Side-chain swaps in a minibinder against a phosphohydrolase

The binder covers a surface near the C-terminal end of its target, a phosphohydrolase. Helices there offer hydrophobic side chains flanked by acidic ones, next to strands and a loop rich in lysine. Nothing here was measured: every structure and outcome is a computed prediction.

Target: MKELNQKSKFNIPCNGNQKLKTQILRVTEDVELNTLLKMSNITAIDRLGYNDHGPTHIKIVANSALRILRLLTKKGIVPNIVKDYKDYKFQNEDAEIIVVLSAILHDIGHAVHRERHELLSAIFSEKIIDRLLDGLYKKEEKAIVKFETIHSIYSHEPNIRPTTLEGGIMKVADALDMEKGRARIPYQIGNVNIHSLSAMAIEKVEIFEGKERPVKIVIYMSNPAGIFQVDELLKQKVKTSGIAQFLIIEARLLKKGQGKILKSFKF

Starting binder: DDDDFFGLSEEGKDLEDPANVRKFFRKVIKKLDIEDIKLYLEENEEFLKLFIKNNPDPDSEASKRFLRRLRILIEELKEALEEAQ

Folding the sequences together gives this model.
Amino acid sequence: MKELNQKSKFNIPCNGNQKLKTQILRVTEDVELNTLLKMSNITAIDRLGYNDHGPTHIKIVANSALRILRLLTKKGIVPNIVKDYKDYKFQNEDAEIIVVLSAILHDIGHAVHRERHELLSAIFSEKIIDRLLDGLYKKEEKAIVKFETIHSIYSHEPNIRPTTLEGGIMKVADALDMEKGRARIPYQIGNVNIHSLSAMAIEKVEIFEGKERPVKIVIYMSNPAGIFQVDELLKQKVKTSGIAQFLIIEARLLKKGQGKILKSFKF
Amino acid sequence: DDDDFFGLSEEGKDLEDPANVRKFFRKVIKKLDIEDIKLYLEENEEFLKLFIKNNPDPDSEASKRFLRRLRILIEELKEALEEAQ
Repeated sequence: MKELNQKSKFNIPCNGNQKLKTQILRVTEDVELNTLLKMSNITAIDRLGYNDHGPTHIKIVANSALRILRLLTKKGIVPNIVKDYKDYKFQNEDAEIIVVLSAILHDIGHAVHRERHELLSAIFSEKIIDRLLDGLYKKEEKAIVKFETIHSIYSHEPNIRPTTLEGGIMKVADALDMEKGRARIPYQIGNVNIHSLSAMAIEKVEIFEGKERPVKIVIYMSNPAGIFQVDELLKQKVKTSGIAQFLIIEARLLKKGQGKILKSFKF
Repeated sequence: DDDDFFGLSEEGKDLEDPANVRKFFRKVIKKLDIEDIKLYLEENEEFLKLFIKNNPDPDSEASKRFLRRLRILIEELKEALEEAQ
């Protein structure tokens, strides 16, 4: 129990959202979910030599998604859970449940296989979401939150366009986990592919409150080759997300080892 | 200035064209000092060497596209280094 809790602690800033706080506690304690997250890394890293798809990855994605959502709602942009279900008393805090839960669950299909993992994750999530949401919502509201979460999981595949703000946010947040630390393990064990090489050129990704648009994303590169990662992965997911109009994305080339900005590029 | 060369939002395929990739890197490299040019040239030549030697899927379109783009970057770095000398 101690080891499982330590591996599953996600450090999500709940900011007075009691439903979110309860959900994170339940996620931390859920044996099946945490086992699936561990198995997802066994498949992705140990068997296939790909990047991290387990607890560290989902922690980064969940935090990025929550930050993007909060910046959007701060600027008056209304999440689909609130906008589309006016007969219910959903609030922005319920969108936080959807983006965080979808981020935590989006890769659990890797426990079975990388191929079609988005569909597998959506299928496996149904019963897990039922118990994670138990007692937090009335019957109809629970079903709505559950299947809007599953929508976000299903739609994170690059070729599937999400139809909600929450789904778009999760898709972009997933794409932003591109820092070299994510590729370090595959690179260290001698697996040299496009993704591991390109990720080694990206030092950090930061999410700021924007001026012209609500969200400013800054990608710090240590090598101009980092642009291949941005062009290959991030650009496509942003274009299909439905939230591109809310984002300013900037790549900055840093002088290696010094942290000084040599050049900035905007998208 | 350096903010406009991306154009990616309207023409999402701009960096599919090798000429656009070359133009992009030329703009980036033009603003580098000679020590940065040398550093990036060394690093990317090593990336190229490792990729050719160890790439598990050399026939994929993604691999071909990456290799083409990386060679263009290296070419532009070499040209910039020669002009600075």

The binder has a short N-terminal strand and three helices. Its residues run from 1 to 85, and every residue numbered above 180 belongs to the target. Each mutant is compared with the parent, the best design up to that point.

Mutant 1. The swaps are F5Y+D36N+E43R. Phe5 has no steady contact, Asp36 forms a salt bridge with Lys255, and Glu43 pairs with Lys256 and hydrogen-bonds to Asn223. Predicted affinity turns out about unchanged, so the parent stays. Tyr5 rests on Ser264, while Asn36 and Arg43 bond to the backbones of Lys256 and Ser222. These new contacts may offset the lost salt bridges.

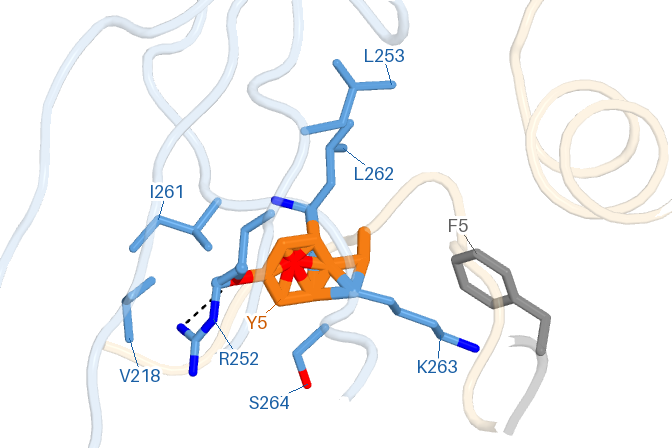
F5Y near target Lys263 and Ser264, with the old binder overlaid on the new pose, the old side chain gray, the new one orange and target residues blue. Here and below, any dashes link polar atoms that lie close in one sampled model; the text follows the consensus of the predictions, so the two can differ.

Mutant 2. F6I+G7D+L8I alters the N-terminal strand and adjoining loop, where Phe6 touches Phe267, Gly7 has no steady partner and Leu8 lies against Lys235. This is likely a large improvement, and it becomes the parent. Ile6 makes backbone hydrogen bonds with Ser264 and Lys266 and packs on Phe265. Ile8 bonds to the Lys266 backbone and covers Phe265 through Phe267, while Asp7 only grazes Lys266. Asp4 joins in, bonding to the Ser264 backbone and pairing with Lys263. The segment appears to pair with the target's strand, which suits β-branched isoleucine, though no single swap can be credited.

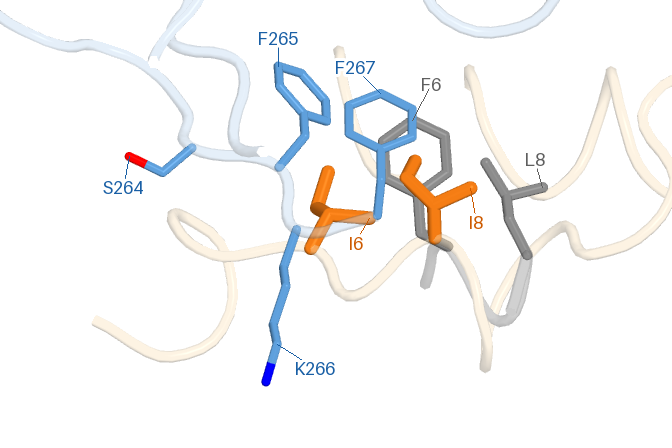
F6I and L8I beside target Ser264 through Phe267, with the old binder overlaid on the new pose.

Mutant 3. I8M+L15F+F51L changes Ile8 at the target's strand, Leu15 on Asp231, and Phe51 on Asn193, Ile194 and Leu197. In this variant the modelled interaction is preserved, and the parent is kept. All three replacements hold the same partners, suggesting that these sites accept some variation in hydrophobic shape.

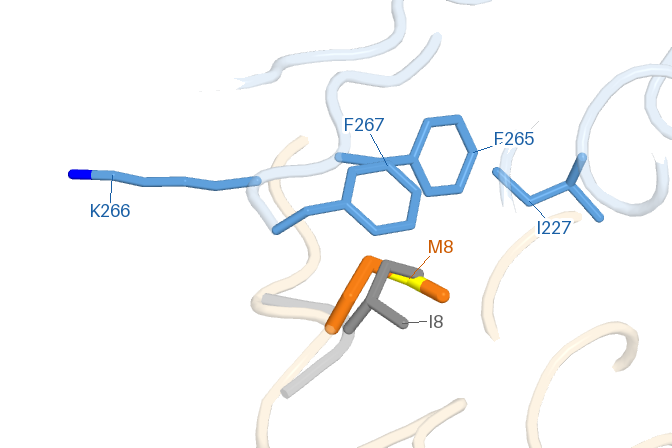
I8M with target Ile227, Phe265, Lys266 and Phe267.

Mutant 4. In D4K+L50F+P56W, the swaps replace Asp4, partner of Lys263 and Ser264; Leu50, which lies on Tyr187 and Val192; and Pro56, which skims the loop around Val192. Against the target, this makes for a worse predicted binder. The pose shifts, and Lys4 bonds to the Lys255 backbone instead. Phe50 and Trp56 find no new partners. Placing a positive charge beside Lys263 plausibly disturbs the strand pairing.

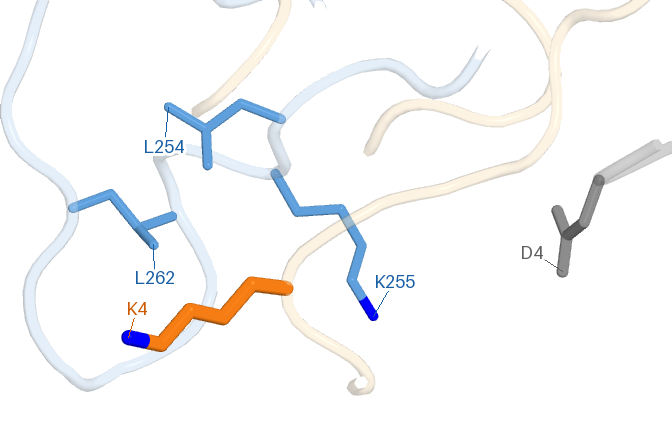
D4K near target Leu254, Lys255 and Leu262, with the old binder overlaid on the new pose.

Mutant 5. L15F+Y40E+F47L involves Leu15 on Asp231 and two residues of helix 2: Tyr40, on Asn223, Pro224 and Leu253, and Phe47, on Leu197. Computed affinity comes out far lower. Glu40 gains a salt bridge to Lys256 but leaves Asn223 and Leu253, Leu47 still meets Leu197, and Phe15 adds Ile227. The binder shifts, and Asp4 loses Lys263 and Ser264. Since L15F was tolerated in mutant 3, the two lost aromatic rings are the likelier cause.

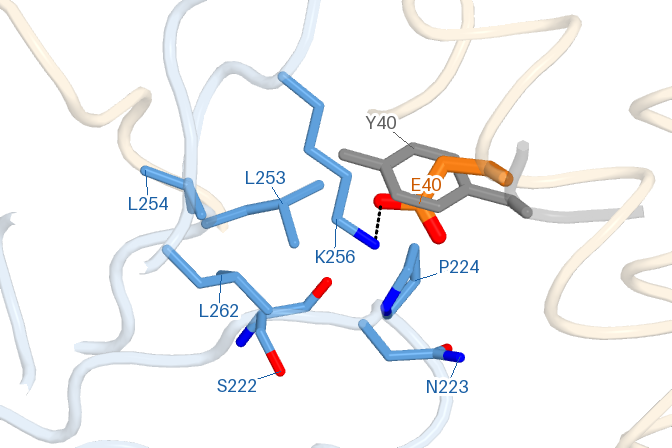
Y40E among target Asn223, Pro224, Leu253 and Lys256.

Mutant 6. I6E+L15Y+V28M replaces Ile6 in the paired strand, Leu15 on Asp231, and Val28 on Pro224 and Phe265. The combination is likely a setback. Glu6 keeps the backbone bonds and adds a salt bridge to Lys263, Tyr15 moves to Phe228, and Met28 also reaches Leu253. Lys263 loses its bonds to Asp3 and Lys30, however, so the new ion pair may merely displace other contacts.

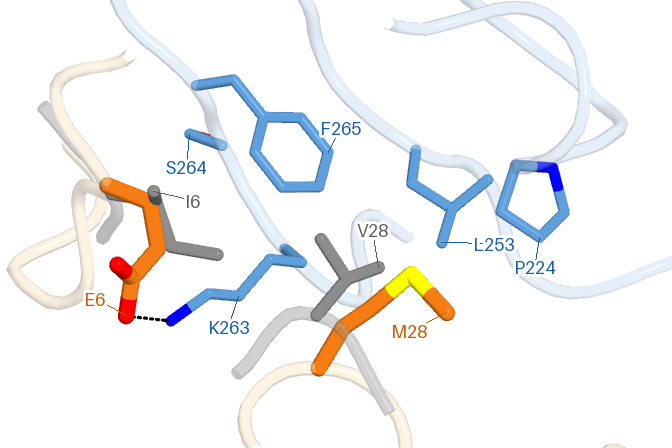
I6E and V28M with target Pro224, Leu253, Lys263 and Phe265.

Mutant 7. I6V+L50F+R65K acts on Ile6 against Phe265, Leu50 against Tyr187 and Val192, and Arg65, which pairs with Glu232. The predicted interaction is weakened. Val6 and Phe50 retain their partners, but Lys65 has no steady contact, and Glu16 comes close to the like-charged Asp231. Arginine's longer reach and broad charged group may be what sustains the bridge to Glu232.

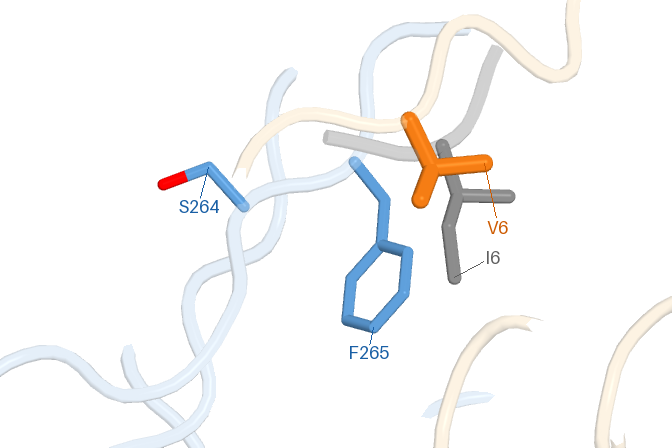
I6V beside target Ser264 and Phe265.

Mutant 8. With I6Q+F25V+K30E, the residues exchanged are Ile6 in the paired strand, Phe25 on Pro224 and Phe228, and Lys30, whose backbone bonds to Lys263. The result is expected to be a worse binder. Gln6 only brushes Lys266, Val25 keeps Phe228 alone, and Glu30 makes no lasting contact. Asp4 also lets go of the target's strand, so looser pairing and thinner packing may both contribute.

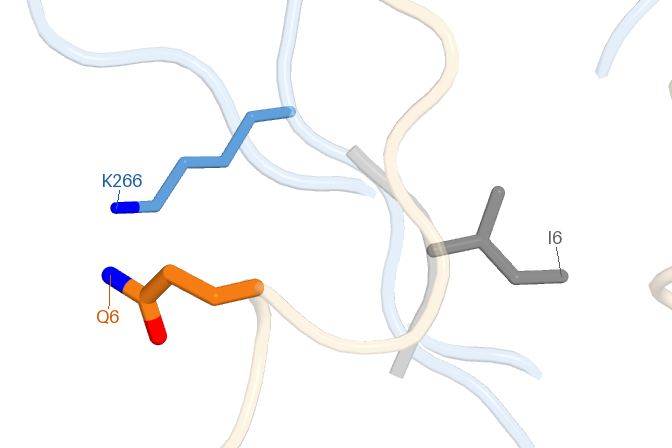
I6Q near target Lys266, with the old binder overlaid on the new pose.

Mutant 9. F25N+V28I+E43K changes Phe25 and Val28, which together cover Pro224, Phe228 and Phe265, along with Glu43, partner of Asn223 and Lys256. Predicted affinity turns out much lower. Asn25 hardly reaches Phe228, Ile28 loses Phe265, Lys43 only grazes Ser222 and Asn223, and the pose shifts. A positive charge at 43 was tolerated in mutant 1, which points tentatively to lost hydrophobic packing by helix 1.

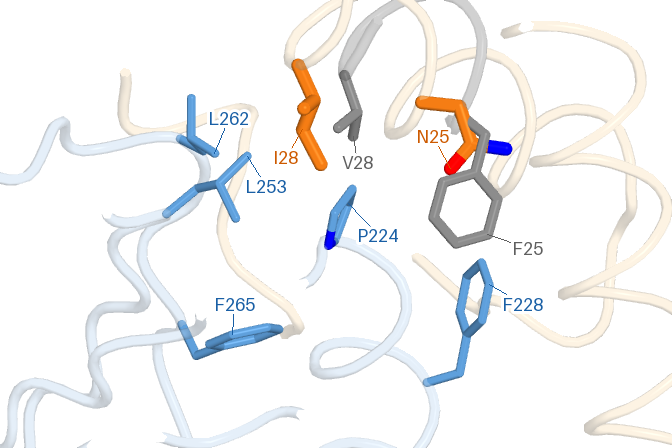
F25N and V28I facing target Pro224, Phe228 and Phe265.

Mutant 10. Y40E+F47A+N54G runs along helix 2, where Tyr40 covers Asn223, Pro224 and Leu253, Phe47 meets Leu197, and Asn54 meets Val192. It is likely a major setback. Glu40 again pairs with Lys256, but Ala47 and Gly54 make only glancing contacts, and the binder moves. As in mutant 5, a salt bridge does not seem to repay the loss of broad packing surfaces.

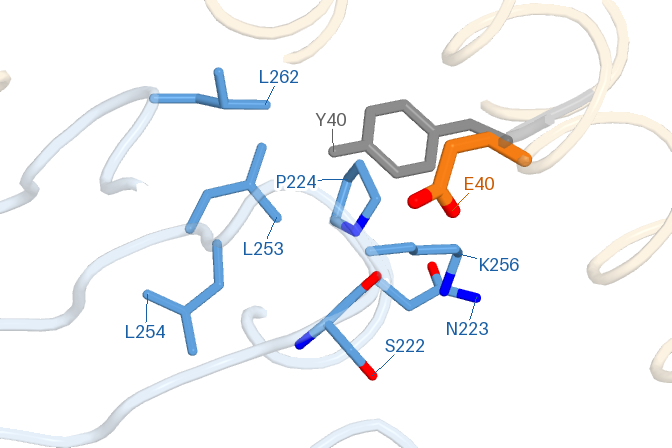
Y40E with target Asn223, Pro224, Leu253 and Lys256.

Mutant 11. D4S+F47Y+L73V replaces Asp4 at Lys263 and Ser264, Phe47 on Leu197, and Leu73 on Pro224, Ala225 and Phe228. In this variant the computed interaction is greatly weakened. Ser4 bonds to the Lys255 backbone, Tyr47 stays on Leu197, and the shorter Val73 reaches only Phe228. Lost strand anchoring and reduced packing could both matter, while the contacts show no clear cost for the tyrosine hydroxyl.

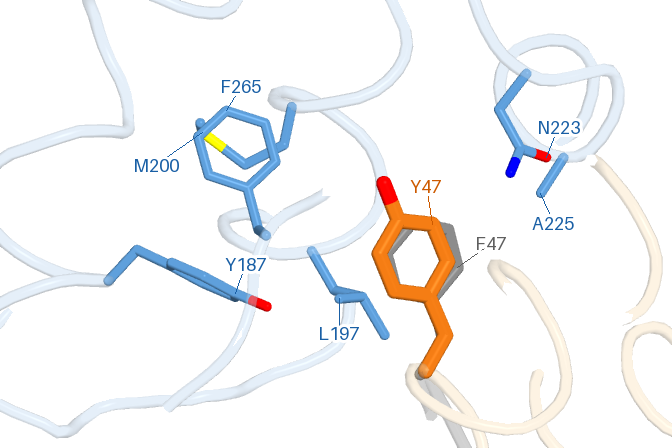
F47Y near target Tyr187, Leu197 and Met200.

Mutant 12. L32Q+F51I+L70Q swaps Leu32 on Leu262 and Lys263, Phe51 on Asn193, Ile194 and Leu197, and Leu70 on Phe228. This makes for a far worse binder in the prediction. Both glutamines barely meet the target, Ile51 holds only Leu197, and the pose changes. Polar amides probably suit these hydrophobic sites poorly, and isoleucine covers less than leucine did at position 51.

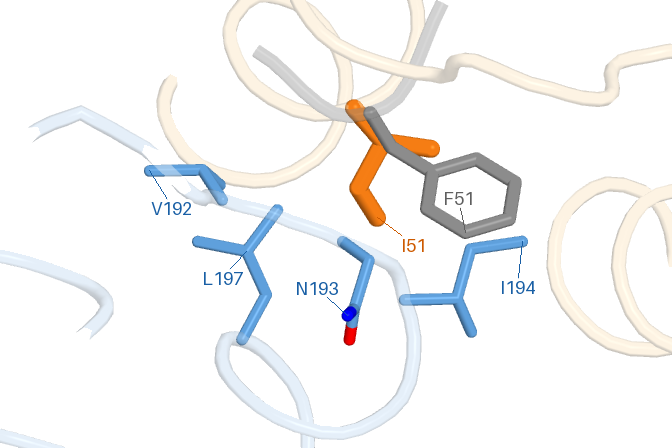
F51I with target Asn193, Ile194 and Leu197.

Mutant 13. Y40I+E43W+S63I alters Tyr40 over Asn223, Pro224 and Leu253, Glu43 at Asn223 and Lys256, and Ser63, which skims Ile194. Modelled affinity ends up far lower. In a shifted pose, Ile40 touches Pro224, Gln258 and Leu262, while Trp43 packs on Leu197, Leu262 and Phe267. Ile63 adds no partner, and Asp4 leaves Lys263 and Ser264. The tryptophan's new packing seems to come at the expense of the original fit.

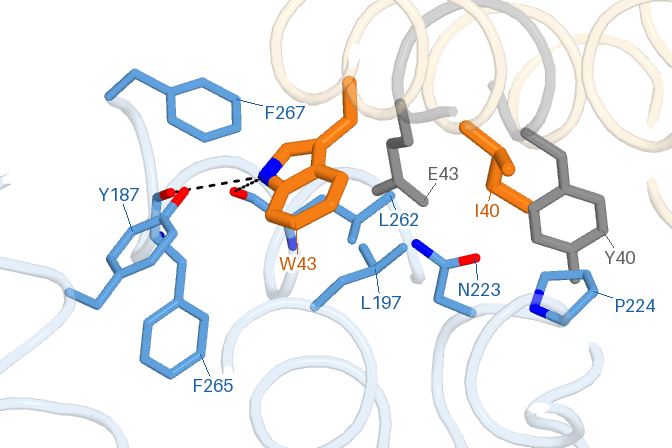
Y40I and E43W among target Leu197, Pro224, Leu262 and Phe267.

Mutant 14. D3N+L50R+A62K changes Asp3, whose backbone bonds to Lys263; Leu50, on Tyr187 and Val192; and Ala62, which skims Ile194. It is likely an improvement, and it becomes the parent. Arg50 keeps both packing partners and adds a hydrogen bond to the Tyr187 backbone. Phe47 gains Tyr187 and Val192, though Phe51 leaves Leu197. Asn3 and Lys62 touch the target only lightly. Arginine, with a long stalk for packing and a polar tip, is the most plausible contributor, but it is not tested alone.

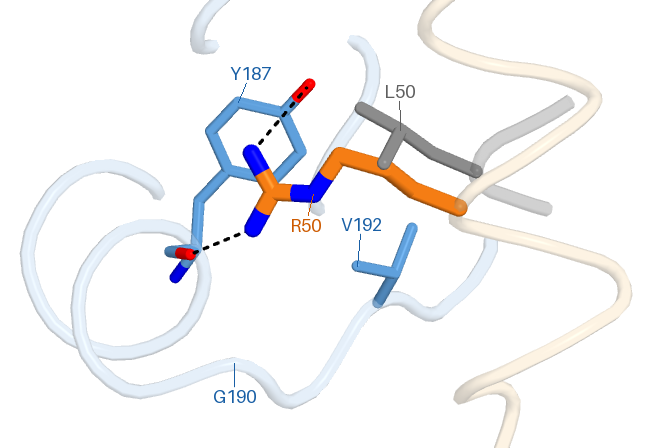
L50R beside target Tyr187, Gly190 and Val192.

Mutant 15. D4E+D36E+F51Y replaces Asp4, bonded to the Ser264 backbone; Asp36, paired with Lys255; and Phe51, on Val192, Asn193 and Ile194. The predicted interaction is greatly weakened. Glu4 lies on Leu262 and Lys263 without the backbone bond, Glu36 touches Lys255 without a salt bridge, and Tyr51 loses Val192. The pose shifts, suggesting that side-chain length and shape matter even when charge is conserved.

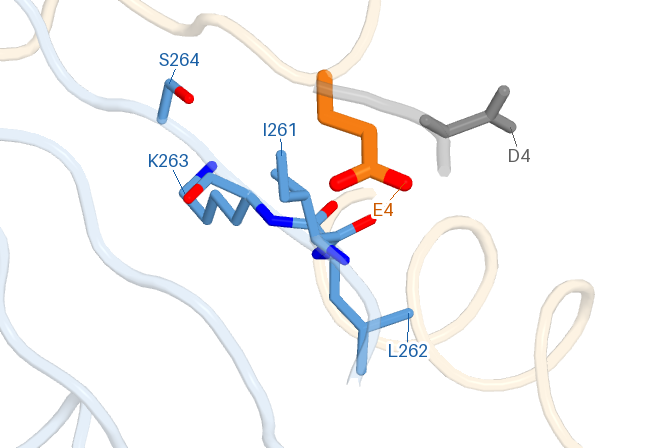
D4E near target Leu262, Lys263 and Ser264, with the old binder overlaid on the new pose.

The best design overall is mutant 14, which carries D3N+F6I+G7D+L8I+L50R+A62K. It is predicted to bind far better than the starting binder, with a confidently modelled interface.

Final binder: DDNDFIDISEEGKDLEDPANVRKFFRKVIKKLDIEDIKLYLEENEEFLKRFIKNNPDPDSEKSKRFLRRLRILIEELKEALEEAQ

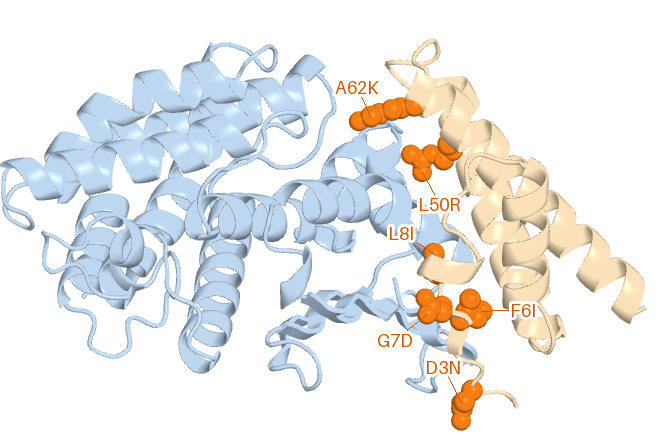
The final complex, with the target pale blue, the binder pale orange and side chains that differ from the start as orange spheres.

Because the swaps came in groups, preferences at single positions remain inferences. The predictions favor a binder that pairs its backbone with target Ser264 and Lys266, using aspartate at 4, isoleucine at 6, and isoleucine or methionine at 8.

They also favor broad hydrophobic cover: Phe25 and Val28 over Pro224, Phe228 and Phe265; Leu32 on Leu262; Tyr40 on Pro224 and Leu253; Phe47 on Leu197; phenylalanine or leucine at 51 on Ile194; and Leu70 and Leu73 on Phe228. Around this core, the preferred design places Arg50 at Tyr187, Arg65 and Arg69 at the acidic Asp231–Glu232 patch, and carboxylates at Lys255 and Lys256, although those at 36 and 43 can be exchanged in one combination.

The changes to avoid, by these predictions, are shrinking the packing residues or making them polar, giving up the ring at 40 for a salt bridge, and adding bulk that displaces the strand pairing.